The surface this nanobody covers on its target, a DUF3010 domain-containing protein from Pseudomonas, consists mainly of a strand, the loops at either end of it, and one face of a neighboring helix. It mixes hydrophobic side chains with charged ones and exposed backbone.

The target sequence: MVVTGIYLKANEARIVTLTGTKDSHSPVAIKFHKLGLSKNPTQDDVEVFTQTLKAYCADNRVDKIVINRRATTGHGAGGAGTFILEGIILAISPAPIDFVHSLTINATNRREQKRKSNRPATADLAMAYDIAYEGLE

The starting nanobody: EVQLVESGGGVVQPGGSLRLSCVASRIISSLEQMAWYRQTPGNQRDWLATIIKDSPPIYADSVKGRFTVSRDNAKNTVYLQMNSLRPEDTALYYCRDGKNNYWGQGTLVTVSS

Predicted starting complex, target first:
């Protein structure tokens, strides 16, 4: 099973793709790790984003996408750029989408740290990895 | 003022090759996320490839295996190497800075026998 984890932050999608299961998995396409929009995106900007993401998913034979959930209102809510990206991805995704909250990820990490030997050292990529891991069987 | 400048277009026979350049001012672009497009008269622009700093390029199916994107950060330049050219590749070719929303003027490629 091939799962892409997307960590939405600012105006960018941080991307990690894993193949396998929670027990036995490895990263794929490890050098391609982000895709973004301008702050005030045009129709052309959205077209580049959507065409690039679709091509990425086809190239890697992605079966599922998992995205971090963010609050929409209140102190600490996700930035406007992340919801623009989320809406675009929902509209054009070639694969089914699941969402995951940070509380779920934190609980999984306490139980299953030993299974995460391929976890990137960079914080943003580690988050995208943790998101993808939640979508593995 | 001109902010992105494409060059390297011209006339070539089928099966030939061309290398396009896109030079950007460092003031307006660090080449963070760049794309190549082409357009024929009366048609929408076709996305060809996206190149992101420190990542491998992603290509449209129509050009995979024939076109290659590269960059030279010292010259603030992105390249499109086009091989095995076909008459249907005849178009005006553009580069775009997707982070700052800039277009170049375009460079014409004509593939004819």
């Amino acid at each position: 099973m091939v799962v892409t984890g997307i960590y939405l932050k600012a105006n960018e999608a941080r991307i990690v793709t894993l193949t396998g299961t929670k027990d036995s998995h490895s990263p794929v396409a490890i050098k391609f790790h982000k895709l973004g929009l301008s702050k005030n995106p045009t129709q052309d900007d959205v077209e580049v984003f959507t065409q690039t993401l679709k091509a990425y998913c086809a190239d890697n034979r992605v079966d599922k996408i998992v995205i971090n959930r963010r609050a929409t209102t209140g102190h600490g809510a996700g930035g406007a750029g992340t919801f623009i990206l989320e809406g675009i991805i929902l509209a054009i995704s070639p694969a089914p989408i699941d969402f995951v909250h940070s509380l779920t990820i934190n609980a999984t990490n306490r139980r299953e740290q030993k299974r995460k030997s391929n976890r990137p050292a960079t914080a943003d990529l580690a988050m995208a990895y943790d998101i993808a891991y939640e979508g593995l069987e | 003022e001109v902010q992105l400048v494409e060059s390297g277009g011209g006339v070539v026979q089928p099966g030939g090759s061309l290398r396009l350049s896109c030079v950007a001012s460092r003031i307006i672009s660090s080449l963070e996320q760049m794309a190549w497009y082409r357009q024929t008269p009366g048609n929408q622009r076709d996305w060809l490839a996206t190149i992101i700093k420190d990542s491998p390029p992603i290509y449209a199916d129509s050009v995979k295996g024939r076109f290659t994107v590269s960059r030279d950060n010292a010259k603030n330049t992105v390249y499109l190497q086009m091989n095995s050219l076909r008459p249907e590749d005849t178009a005006l070719y553009y580069c775009r800075d997707g982070k700052n929303n800039y277009w170049g003027q375009g460079t014409l490629v004509t593939v004819s026998s």

Residues are numbered sequentially along each chain, with no antibody numbering scheme. All three of the binder's CDR loops touch the target, and its framework residues Y37 and W47 rest against the helix. Each step makes substitutions in the template, the best design so far. Every structure and outcome here is computed, and none has been checked by experiment.

## Step 1: CDR2 and CDR3

Weaker or stronger: the binder with D54Y/S55Y/N101Q?

Prediction: Weaker. The binder's Y54 settles against target K31 and H33, Y55 reaches target Y56 and D59, and Q101 hydrogen bonds to target S38, N40 and D45. However, position 55 loses its hydrogen bond to the target's K31 backbone, and binder W47 and I52 lose some packing. The larger side chains may gain their contacts at the expense of the surrounding fit.

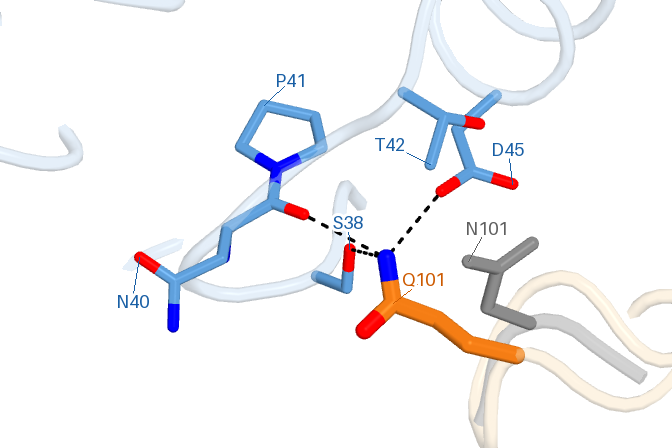
N101Q near target S38, N40 and D45, with the old side chain in gray, the new one in orange and target residues in blue. Here and below, any dashes link polar atoms that lie close in one sampled model; the discussion ignores those that don't recur across predictions.

## Step 2: Positions 52, 98 and 99

What does I52V/G98R/K99P do to binding?

Prediction: It weakens binding sharply. In the template, binder I52 lies against target F32, K34 and L35, G98 only grazes the target, and K99 forms a salt bridge with target E12 and a hydrogen bond to the L37 backbone. The variant cannot be placed reliably. Proline can make neither of lysine's bonds, and arginine may crowd position 98, though their effects cannot be separated.

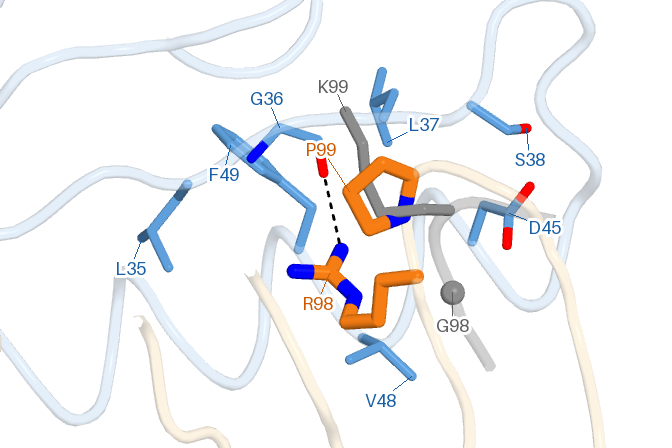
G98R and K99P near target L37, S38, D45 and V48.

## Step 3: Along CDR2

Assume D54S/S55R/Y59F is introduced. Is binding predicted to drop?

Prediction: Yes, steeply. Binder D54 and Y59 make little contact in the template, while S55 hydrogen bonds to the target's K31 backbone. No dependable complex emerges for the variant. Removing an acid and adding an arginine makes CDR2 more positive, which may suit it poorly beside target K31 and K34.

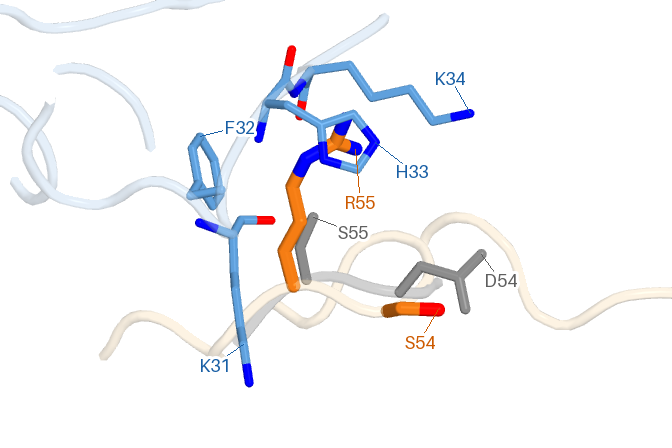
S55R and D54S, laid onto the template's pose, near target K31, F32, H33 and K34.

## Step 4: Position 96

What happens to affinity when R96L is introduced?

Prediction: Affinity falls a long way. In CDR3, R96 forms a salt bridge with target D45 and a hydrogen bond with target T42. Leucine can do neither, and the binder adopts a different pose, with L96 against target L103. This suggests the arginine helps anchor the binder at the acidic end of the helix.

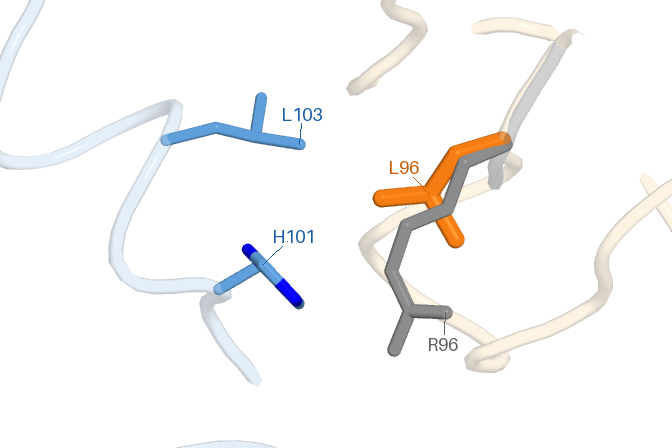
R96L near target H101 and L103, with the old binder laid onto the new pose.

## Step 5: Position 98

Weaker or stronger: the binder with G98V?

Prediction: Neither. The CDR3 glycine brushes target S38 and D45, and valine adds only glancing contact with target G36 and V48. There seems to be room for a small hydrophobic side chain, but with no clear gain, the template stays as it is.

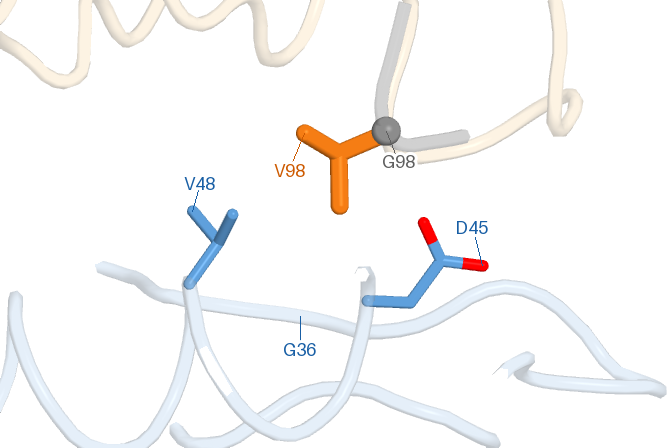
G98V near target G36, D45 and V48.

## Step 6: CDR1 and CDR3

What does Q33E/G98V/N100D do to binding?

Prediction: It weakens binding greatly. The template's Q33 hydrogen bonds to the backbone of target G36, while its N100 has no consistent partner. The variant has no convincing bound arrangement. Since G98V is tolerated alone, suspicion falls on one or both of the new acids.

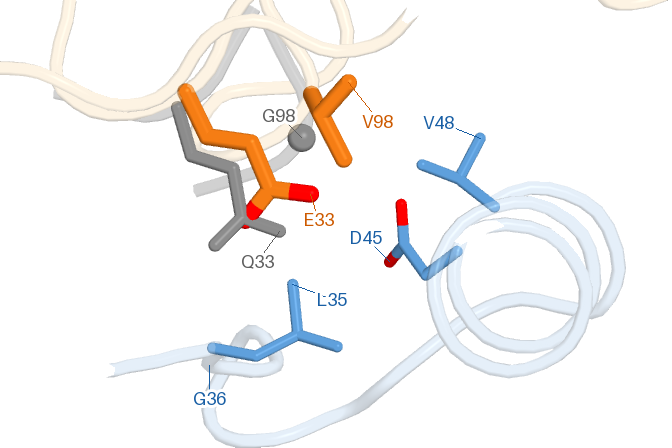
Q33E and G98V near target L35, G36, D45 and V48.

## Step 7: Positions 32, 50 and 58

Suppose the binder carries E32R/T50A/I58E. Is binding expected to drop?

Prediction: Yes, by a wide margin. Binder E32 normally pairs with target K34, T50 hydrogen bonds to target T52, and I58 covers target F32, T52 and A55. The variant's placement is uncertain, and any of the three could contribute: arginine reverses a paired charge, alanine removes a hydroxyl, and glutamate puts charge on a largely hydrophobic patch.

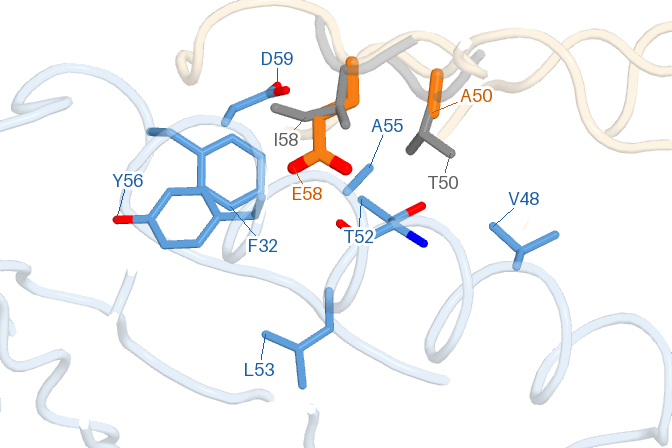
I58E and T50A, laid onto the template's pose, near target F32, T52 and A55.

## Step 8: Position 56

What happens to affinity with P56D?

Prediction: Affinity rises substantially. The CDR2 proline rests on target K31 and F32 but has no backbone NH to donate. Aspartate has one, and D56 makes a backbone-to-backbone hydrogen bond with target K31, plus another bond to that residue's backbone. Nearby, binder S55 shifts its hydrogen bond to the target's H33 backbone, and binder I58 gains packing against target Y56.

Backbone pairing probably helps, as may a negative charge in this lysine-bearing region. The P56D design becomes the template.

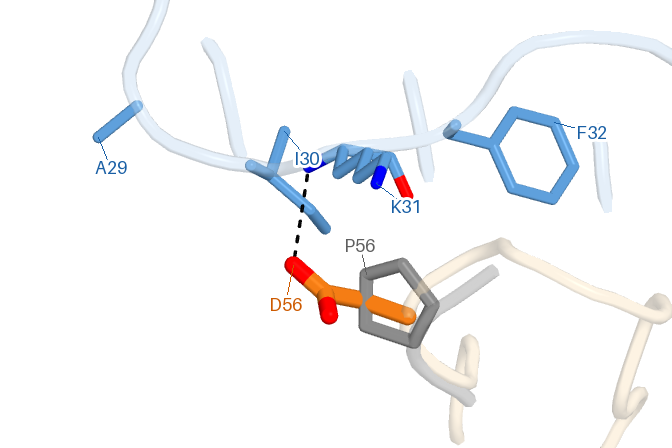
P56D beside target A29, I30, K31 and F32.

## Step 9: Positions 33, 50 and 52

Weaker or stronger: the binder with Q33K/T50N/I52V?

Prediction: Much weaker. These substitutions alter the hydrogen-bond partners of target G36 and T52 and trim a side chain lying on target F32 and K34. Disturbing the two polar contacts is a plausible cause, but there is no trustworthy model of the complex to confirm it.

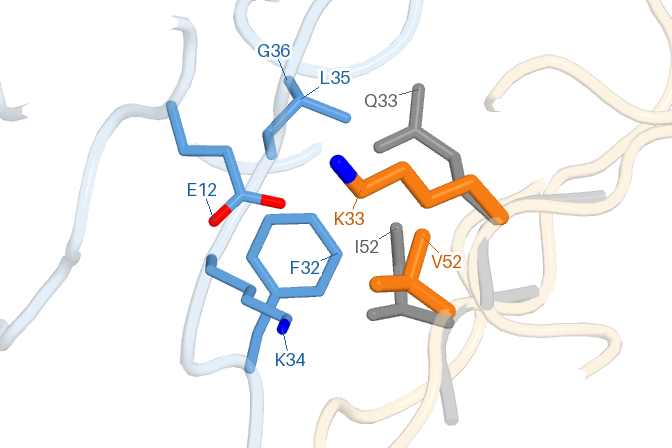
Q33K and I52V, laid onto the template's pose, near target E12, F32, K34 and G36.

## Step 10: Positions 52, 55 and 98

What does I52V/S55D/G98V do to binding?

Prediction: It strengthens binding. Binder V52 keeps isoleucine's contacts with target F32 and K34. D55 retains the hydrogen bond to the target's H33 backbone and adds packing against K31, while binder V98 now sits against target V48. A few contacts go, including the bond from binder R96 to target T42.

Another acid near the target's lysines may help, but the gain belongs to the three substitutions together, and all join the template. Two of them appear in earlier losing combinations, so a poor result for a group says little about each member.

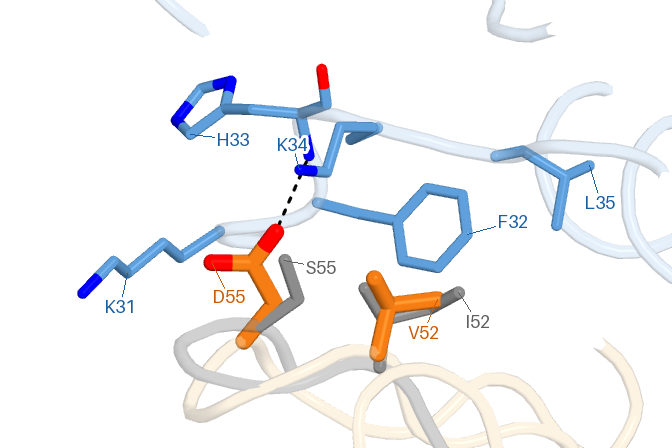
S55D and I52V near target K31, F32, H33 and K34.

## Step 11: Positions 54, 56 and 58

Assume D54W/D56L/I58M is introduced. Is binding predicted to drop?

Prediction: Yes, markedly. Binder W54 finds no stable contact, and M58 touches the same target residues as isoleucine. L56 keeps the backbone pairing with target K31 but loses aspartate's additional hydrogen bond, and binder V52 slips off target F32. Backbone pairing alone appears insufficient, and removing two acids from CDR2 may be part of the cost.

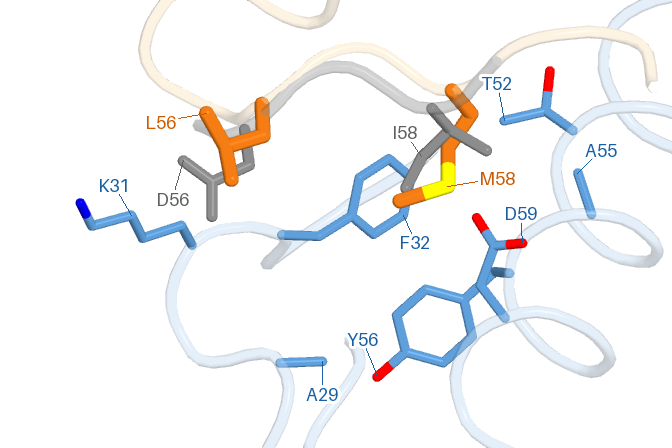
I58M and D56L near target K31, F32, T52, A55 and Y56.

## Step 12: Positions 52, 55 and 58

What happens to affinity when the binder takes V52T/D55N/I58L?

Prediction: Affinity falls sharply. All three original side chains touch target F32, and the variant finds no reliable pose. Sizes hardly change, but threonine adds polarity, asparagine removes a charge, and leucine moves a branch point. This patch may be sensitive to fine differences in shape and chemistry.

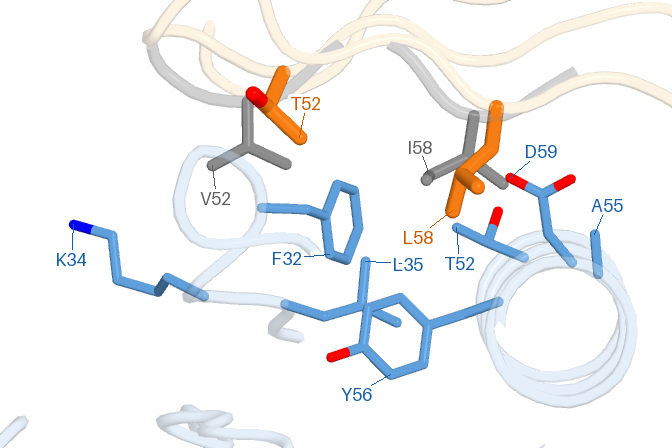
Binder substitutions I58L and V52T near target F32, K34, T52 and Y56.

## Step 13: Position 33

Weaker or stronger: the binder with Q33E alone?

Prediction: Far weaker. Glutamine's amide can donate a hydrogen bond to the target's G36 backbone, whereas charged glutamate can only accept one and may also be repelled by target E12. The variant cannot be placed with confidence, so that mechanism is an inference. Still, a drop this large suggests Q33E could account for step 6.

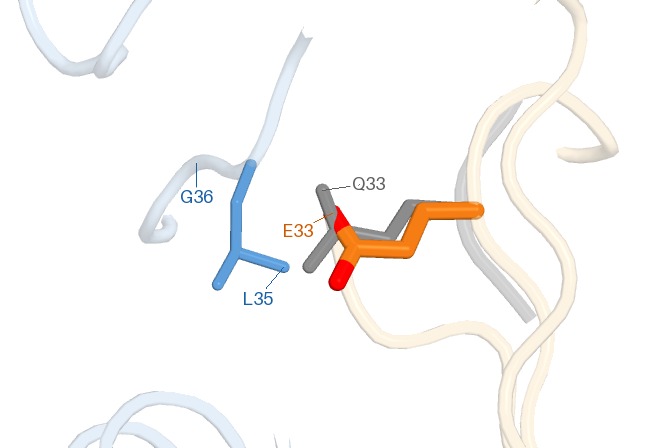
Q33E, laid onto the template's pose, beside target L35 and G36.

## Step 14: CDR1 and CDR2

What does Q33Y/A35F/D55Q do to binding?

Prediction: It weakens binding. Binder Y33 keeps the bond to target G36 and adds one to E12, F35 presses on target V48 where alanine hardly reaches, and Q55 hydrogen bonds to target H33 and K34. Meanwhile, binder K99 loses its salt bridge with target E12, and binder V52 and I58 each lose packing. As in step 1, added bulk may displace existing contacts.

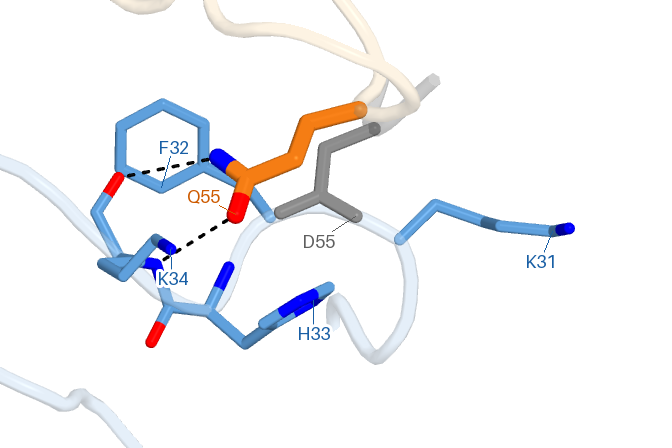
D55Q near target K31, F32, H33 and K34.

## Step 15: Lysine in CDR3

Suppose V98K is introduced. Is binding expected to drop?

Prediction: Yes, severely. Binder V98 lies against target V48, and with lysine there the pose becomes uncertain. Since glycine and valine are both tolerated, a long, charged side chain probably fits poorly in this hydrophobic spot. The arginine variant in step 2 is consistent with that reading.

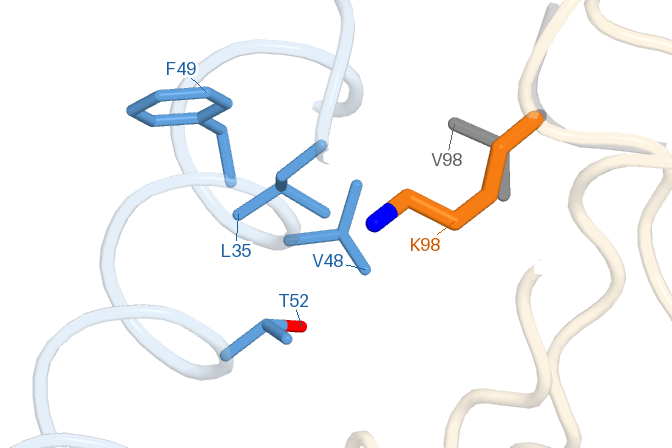
V98K, laid onto the template's pose, near target L35, V48, F49 and T52.

## What this target wants

The best design is the template from step 10, carrying I52V/S55D/P56D/G98V. Its interface is modelled with confidence, and it is predicted to bind far better than the starting nanobody.

Its sequence: EVQLVESGGGVVQPGGSLRLSCVASRIISSLEQMAWYRQTPGNQRDWLATIVKDDDPIYADSVKGRFTVSRDNAKNTVYLQMNSLRPEDTALYYCRDVKNNYWGQGTLVTVSS

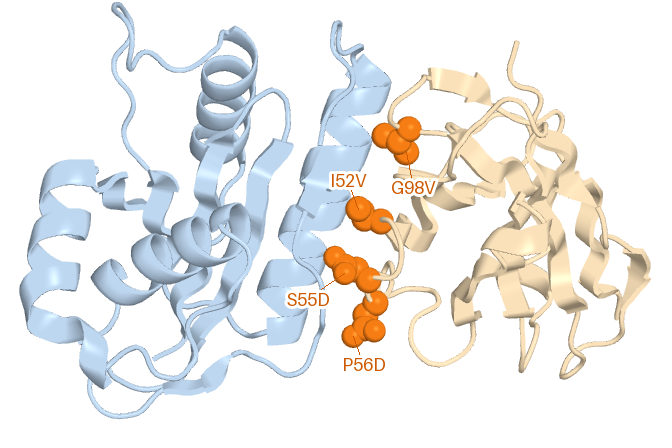
The final complex, with the target in pale blue, the binder in pale orange and the side chains of I52V/S55D/P56D/G98V as orange spheres.

The predictions favor an acidic CDR2 that hydrogen bonds to the target backbone at K31 and H33. Aspartate at binder position 56 has the clearest support, while aspartate at 55 is supported as part of a combination. Around target F32, they favor branched hydrophobic side chains: valine or isoleucine at binder position 52 and isoleucine at 58, although neither position is tested alone.

Elsewhere on the binder, they favor glutamine at 33 for the target's G36 backbone, arginine at 96 for target D45, and a small, uncharged residue at 98 near target V48. The best design also retains the salt bridges from binder E32 and K99, the hydrogen bond from T50, and the framework aromatics Y37 and W47 on the helix.

The predictions disfavor charge at binder position 33, long basic side chains at 98, and combinations that strip acids from CDR2 or add bulk at the expense of contacts already in place.